Designing a minibinder against a bacterial DNA repair methyltransferase

The target was a bacterial methylated-DNA--protein-cysteine methyltransferase, which repairs DNA by moving alkyl groups onto one of its own cysteines.

Target sequence: MTEASYPDISKANDSPLGLILMSSDGENLSGLRFYDDKVSTTGLLSSTSSTKKIQEKTLNVFRETIRWLDIYFSGKEPNFSPPLTIRGTSFQKAVWKATATIPFGQTATYSEIAAIIAKQRGLTAMSSQAVGNALARNPIALIIPCHRVIAKNGSLSGYAGGLNRKKFLLSLEKNR

Starting binder, 72 residues: GLLPIAFYVPKEDIKKDPEKVLSQIVRFLKKLQKENPGVKVDDSVIENARKQIEELAKKKKWGAINVTLEQN

Structure prediction before any mutation:
Amino acid sequence: MTEASYPDISKANDSPLGLILMSSDGENLSGLRFYDDKVSTTGLLSSTSSTKKIQEKTLNVFRETIRWLDIYFSGKEPNFSPPLTIRGTSFQKAVWKATATIPFGQTATYSEIAAIIAKQRGLTAMSSQAVGNALARNPIALIIPCHRVIAKNGSLSGYAGGLNRKKFLLSLEKNR
Amino acid sequence: GLLPIAFYVPKEDIKKDPEKVLSQIVRFLKKLQKENPGVKVDDSVIENARKQIEELAKKKKWGAINVTLEQN
Repeated sequence: MTEASYPDISKANDSPLGLILMSSDGENLSGLRFYDDKVSTTGLLSSTSSTKKIQEKTLNVFRETIRWLDIYFSGKEPNFSPPLTIRGTSFQKAVWKATATIPFGQTATYSEIAAIIAKQRGLTAMSSQAVGNALARNPIALIIPCHRVIAKNGSLSGYAGGLNRKKFLLSLEKNR
Repeated sequence: GLLPIAFYVPKEDIKKDPEKVLSQIVRFLKKLQKENPGVKVDDSVIENARKQIEELAKKKKWGAINVTLEQN
């Protein structure tokens, strides 16, 4: 039987989750990502209008996203989504859309996602590596559940937020 | 313009080391100020974040720290 949960985070500096950063384009949630000291912040956030309407929209989106995260980290599947602005290539969006169909508590392989994309495009095959590259650029962590995509041999392979976080998220979803 | 940001913080991080959480937020905010022209991080922003962290620690829950910066 695999481990049902990670132990309590043993050191604050080594917490597998750490901070989660939310950002908005003034209309919708446009970023949800694990904090990483090594990533440049140049152009990471978009300056928004100071108009009351735009500020209220941004605060509402953050509030909805916080509610989503509270439910998720309680071990339950949220039954709603904050409104999202998702930027990417046509291929990236197709990968993220297919990934979003993986149910809470379940996994799919990179090759299974590739097969879905290939079928949608009338192709006989699609690169699993290209799928992995698209997943690494996921702008909305957790809500687009790229952590649910694993290698065919059961290996976690990779995750933009790091393998320790991937392990934690998968365990959280199995243990409800 | 404004840069509205929220940091969602795991309960265990708040419980075990709230000062570490604050230092991570401050480090990120100062990195924003350094790397993005016109962004200002002053003591009132940092003190507001500290108060929010203290409230979350008192409640022993997951939560978020809302920060709004000015960018000239």

The site comprised a target strand (Ile20 to Ser23), a helical face running from Gln55 to Phe73, and neighbouring loops. The binder's first strand paired with the target strand, while its second helix lay against the loop around target Thr41. All structures and outcomes here were computed, and none was tested in the laboratory. Each step mutated the incumbent, meaning the best binder so far.

Step 1, Asp13→Glu in the binder's first helix, was predicted to be neutral. Aspartate had only grazed target Gly18, and the longer glutamate settled against it with the same charge. That small peripheral gain apparently mattered little, and the starting design stayed.

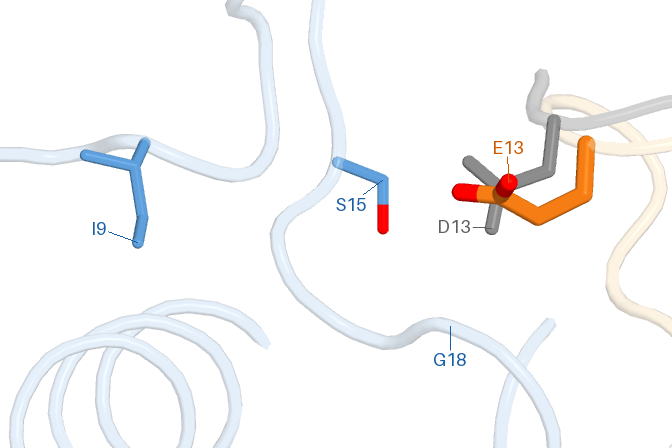
Asp13→Glu near target Ile9, Ser15 and Gly18, with the old side chain gray, the new one orange and target residues blue. Throughout, dashed lines are the polar contacts of just the one model drawn; the description keeps to bonds found in a majority of the models.

Step 2 combined Leu3→Ala and Ala6→Ile on the first strand and was predicted to weaken binding. Alanine gave up most of leucine's contact with target Ser46. Ile6 kept the backbone hydrogen bond to target Met22 and the packing on Met22 and Phe62, but binder Ile5 lost target Leu21. The bulkier residue may have nudged the strand, though either mutation could have been responsible. Both were dropped.

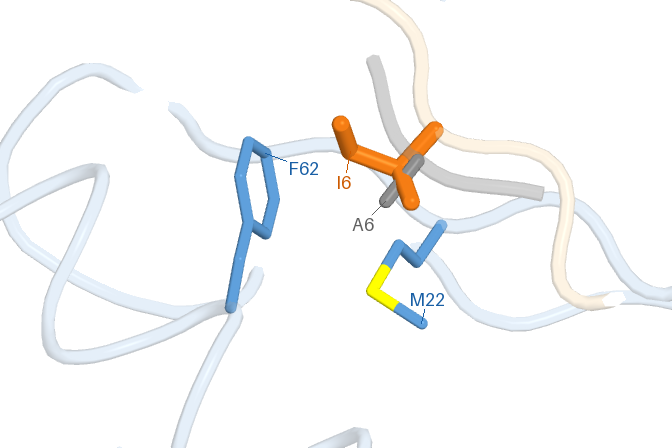
Ala6→Ile beside target Met22 and Phe62.

In step 3, Leu2→Gln with Val9→Trp was predicted to be deleterious and was discarded. Gln2 turned a glancing contact into a hydrogen bond with target Ser50. At the strand's other end, Trp9 lay on target Leu19 as valine had, adding bulk without new partners, and binder Ile5 again lost target Leu21.

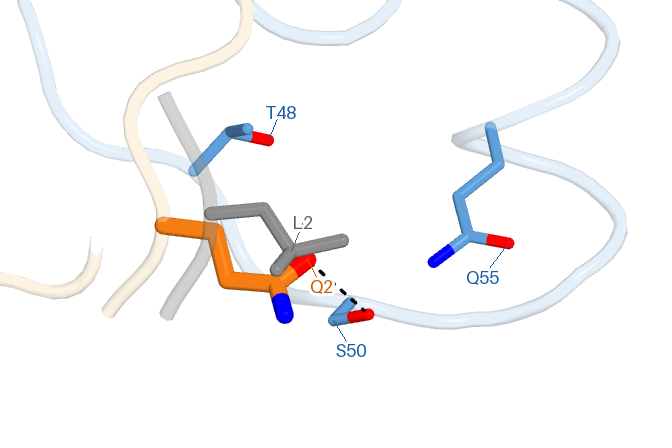
Leu2→Gln with target Thr48, Ser50 and Gln55.

Step 4, Pro4→Ile, was predicted to strengthen binding. Proline had rested on target Thr58, whereas isoleucine reached Gln55 as well. A branched hydrophobic residue suits a strand and restores the backbone NH that proline lacks, so both packing and strand geometry may have helped. This became the incumbent.

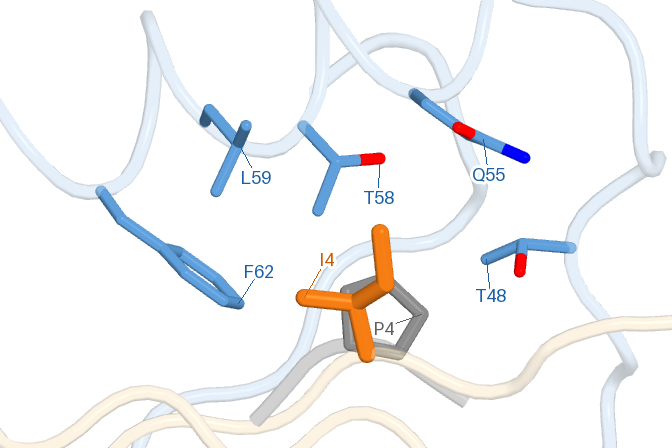
Pro4→Ile among target Thr48, Gln55, Thr58, Leu59 and Phe62.

Step 5 paired Ile5→Trp with Tyr8→Leu and was predicted to weaken binding severely. Trp5 kept target Leu21 and added Ser23. Tyr8, however, had covered target Ile20, Ile66, Leu69 and Phe73 while hydrogen bonding to Asp70. Leucine retained Ile20, including the backbone bond, and touched target Tyr6, but lost the helix contacts. Binder Phe7 also left target Leu19. Removing the ring and hydroxyl seemed the likelier cause, although it was not tested alone. The pair was rejected.

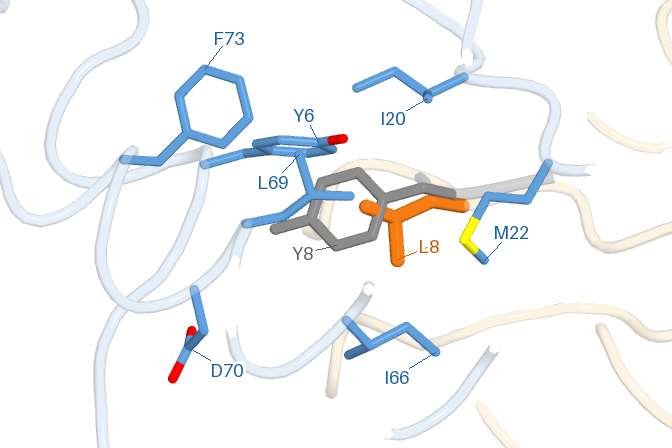
Tyr8→Leu with target Tyr6, Ile20, Met22, Ile66, Leu69, Asp70 and Phe73.

For step 6, Val9→Phe and Gln24→Met, the prediction was weaker binding, so neither was kept. Phe9 met only target Leu19, as valine had. Met24, on the second helix, kept Leu19 and added Gly18, while binder Glu12 lost target Asn13. The contacts offered no clear explanation, though both aromatics tried at position 9 had appeared in designs predicted to bind less well.

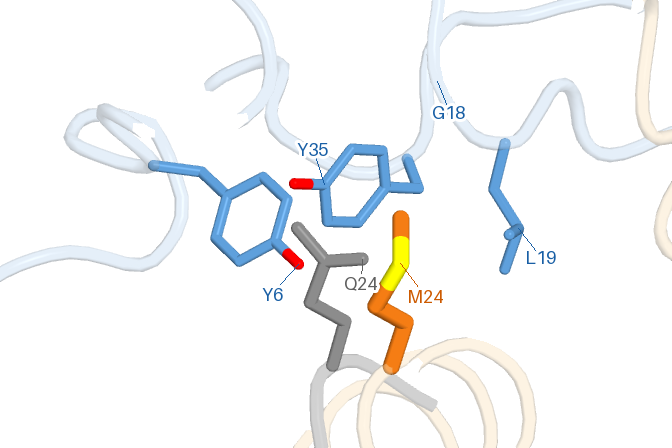
Gln24→Met near target Tyr6, Gly18, Leu19 and Tyr35.

Step 7, Leu2→Lys plus Ala6→Val, was predicted to be neutral and left the incumbent in place. Lys2 stayed as loosely engaged as leucine. Val6 preserved alanine's contacts and added target Ile66. Binder Ile4 swapped target Gln55 and Thr58 for Leu59 and Phe62, and binder Ile5 lost target Leu21. Gains and losses may have cancelled.

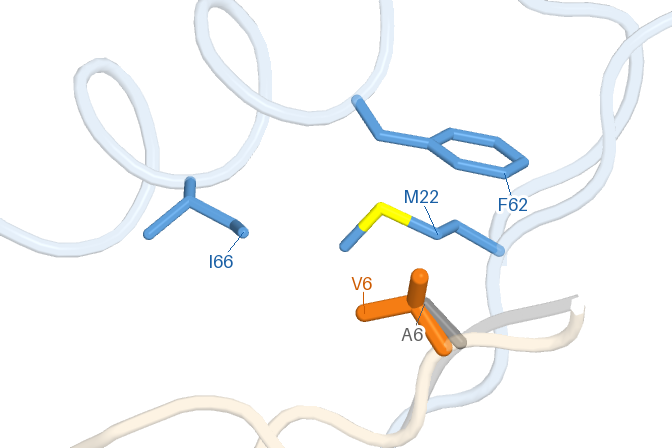
Ala6→Val against target Met22, Phe62 and Ile66.

Step 8 introduced Val39→Ile and Gln71→Leu, together predicted to be beneficial. In a binder loop, isoleucine's extra carbon turned a marginal touch on target Leu45 into hydrophobic packing. Gln71, on the second strand, had brushed target Leu45 and Ser47, while leucine made no lasting contact. Binder Asn36 lost a hydrogen bond to target Thr41. Ile39 offered the more visible explanation, but the effects were not separated. Both were carried forward.

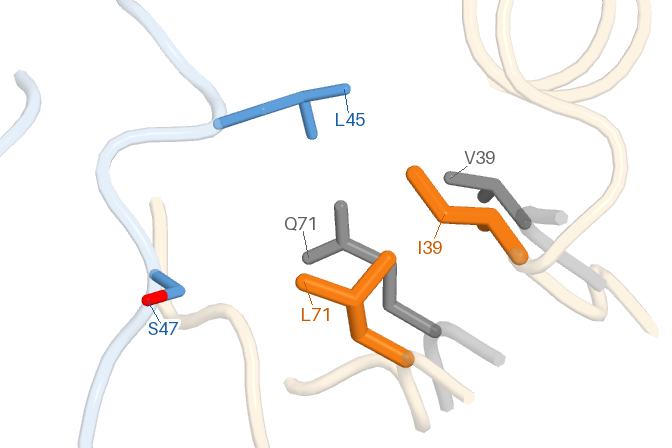
Gln71→Leu and Val39→Ile near target Leu45 and Ser47.

Step 9, Ile53→Val with Trp62→Asn, was predicted to strengthen binding and gave a new incumbent. Position 53, in the third helix, had no stable target contact either way. Trp62, in a loop, had packed on target Leu17 and Phe73, whereas asparagine merely skimmed Asp70. Binder Asn36 regained its hydrogen bond to target Thr41. These contacts hardly explained the gain, which may have involved the binder's own fold.

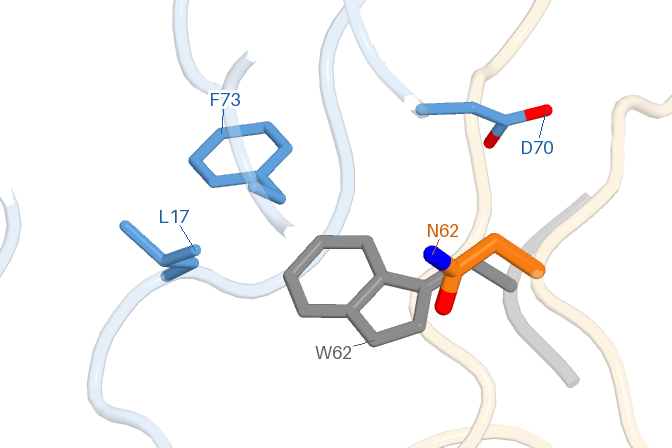
Trp62→Asn with target Leu17, Asp70 and Phe73.

In step 10, Leu3→Gly and Lys31→Phe were predicted to leave binding about unchanged and were not adopted. Leu3 was by then only lightly engaged, so glycine had little to lose. On the second helix, Lys31 had donated hydrogen bonds to the backbone of target Asp37 and Val39. Phenylalanine could not, and leaned on target Thr41 instead, perhaps an even trade.

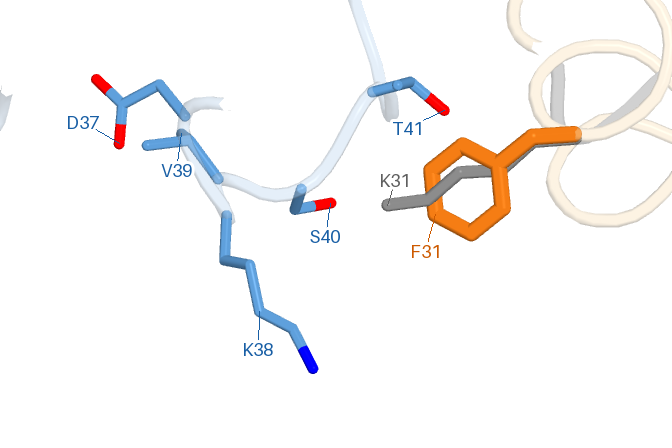
Lys31→Phe beside target Asp37, Lys38, Val39, Ser40 and Thr41.

Step 11, Leu2→Val with Lys31→Leu, was predicted to be neutral. Val2 gained a backbone hydrogen bond to target Ser49 and packed on Ser49 and Gln55. Leu31 exchanged lysine's hydrogen bonds for contact with target Thr41, and binder Asn36 lost its bond to that threonine. The incumbent stood.

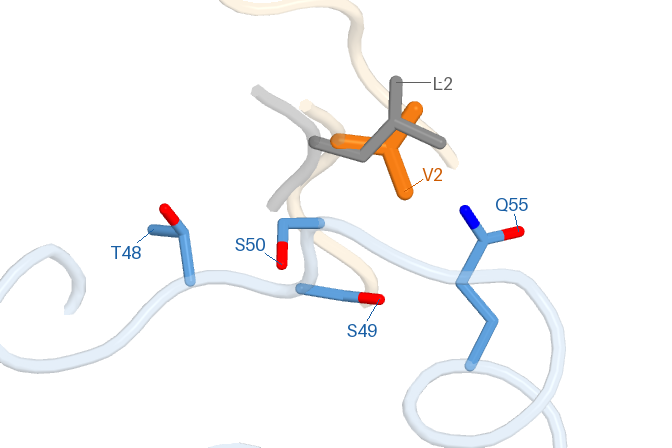
Leu2→Val among target Thr48, Ser49, Ser50 and Gln55.

Leu2→Gln and Lys31→Glu, in step 12, made no appreciable difference to predicted binding and were set aside. Gln2 formed hydrogen bonds with target Ser50 and Gln55. Glu31, unable to donate as lysine had, simply rested on target Val39, and the bond from binder Asn36 to target Thr41 disappeared. Tolerance of a charge reversal suggested that lysine was dispensable, unless Gln2 compensated.

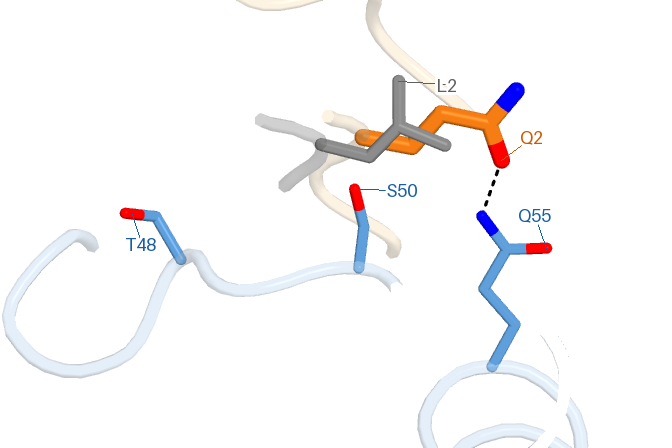
Leu2→Gln near target Thr48, Ser50 and Gln55.

Step 13, Leu32→Phe on the second helix, was predicted to be neutral. The ring extended leucine's contact with target Thr41 to Leu44 and Leu45. However, binder Phe28 lost target Tyr35 and binder Lys31 lost its bond to target Val39, even as binder Gln24 gained one to Tyr35. The added bulk seemed to redistribute contacts, and leucine stayed.

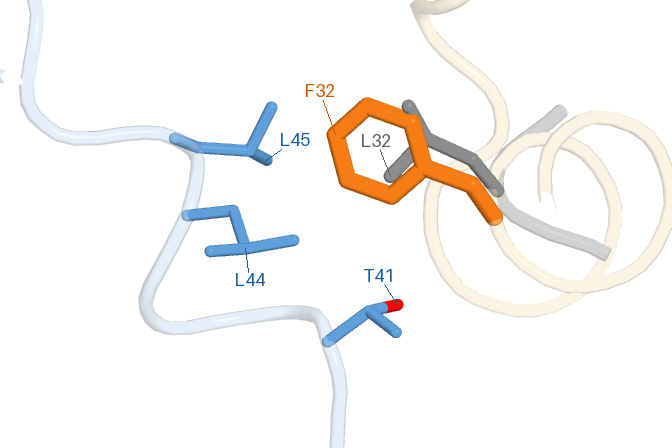
Leu32→Phe against target Thr41, Leu44 and Leu45.

Step 14 joined Ile5→Ala to Lys31→Leu and was predicted to be deleterious. Alanine was too short to keep isoleucine's packing on target Leu21, while Leu31 again traded hydrogen bonds for target Thr41. Since Leu31 had been tolerated in step 11, albeit alongside Val2, suspicion fell mainly on Ala5. Neither was retained.

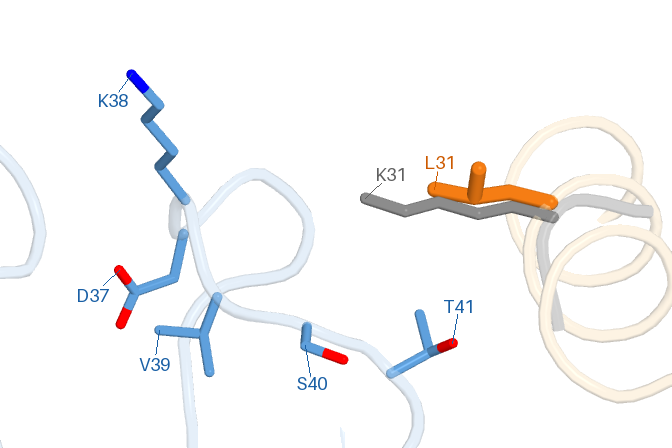
Lys31→Leu along target Asp37, Lys38, Val39, Ser40 and Thr41.

In step 15, Phe7→Met and Asp13→Glu were predicted to weaken binding and were rejected. The strand's Phe7 had spanned target Leu19 and Leu21, whereas methionine kept Leu19 and exchanged Leu21 for Tyr35, which binder Gln24 lost. Glu13 gained hydrogen bonds to target Ser15 and Gly18, plus packing on Leu17 and Gly18. As Asp13→Glu alone had been neutral in the starting design, losing the flat aromatic ring was the more probable cause.

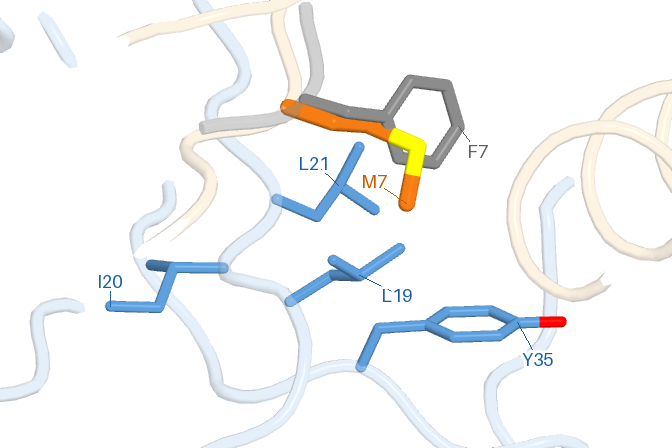
Phe7→Met with target Leu19, Ile20, Leu21 and Tyr35.

The best design overall came from step 9 and carried Pro4→Ile, Val39→Ile, Gln71→Leu, Ile53→Val and Trp62→Asn. It was predicted to bind far better than the start, with a confidently modelled interface.

Final binder: GLLIIAFYVPKEDIKKDPEKVLSQIVRFLKKLQKENPGIKVDDSVIENARKQVEELAKKKKNGAINVTLELN

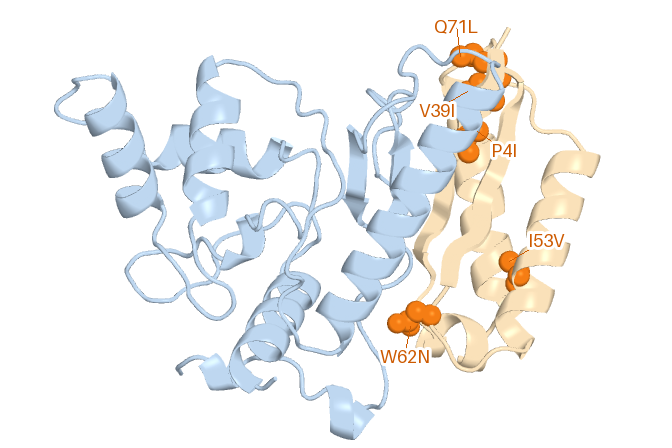
The final complex, with the target pale blue, the binder pale orange and side chains differing from the start as orange spheres.

For this target, the predictions favored a binder strand paired through positions 6 and 8 with the backbone of target Met22 and Ile20. Along it, they favored isoleucine at 4 against target Gln55 and Thr58, isoleucine at 5 and phenylalanine at 7 over target Leu21, alanine or valine at 6, and compact valine at 9. Tyrosine at 8 supplied both a ring for the target's hydrophobic helix face and a hydroxyl for its Asp70.

On the other flank, the favored design set binder Phe28 against target Leu21, Tyr35, Thr41 and Leu44, and binder Ile39 against target Leu45. Binder Glu35 and Asn36 hydrogen bonded to target Thr41, and binder Arg27 formed a salt bridge with target Asp37. Binder positions 2, 13 and 31 appeared permissive, and tryptophan at 62 was unnecessary. With the caveat that these came from paired mutations, the predictions argued against trimming binder Ile5, replacing the rings at 7 or 8, or placing isoleucine at 6 or an aromatic at 9.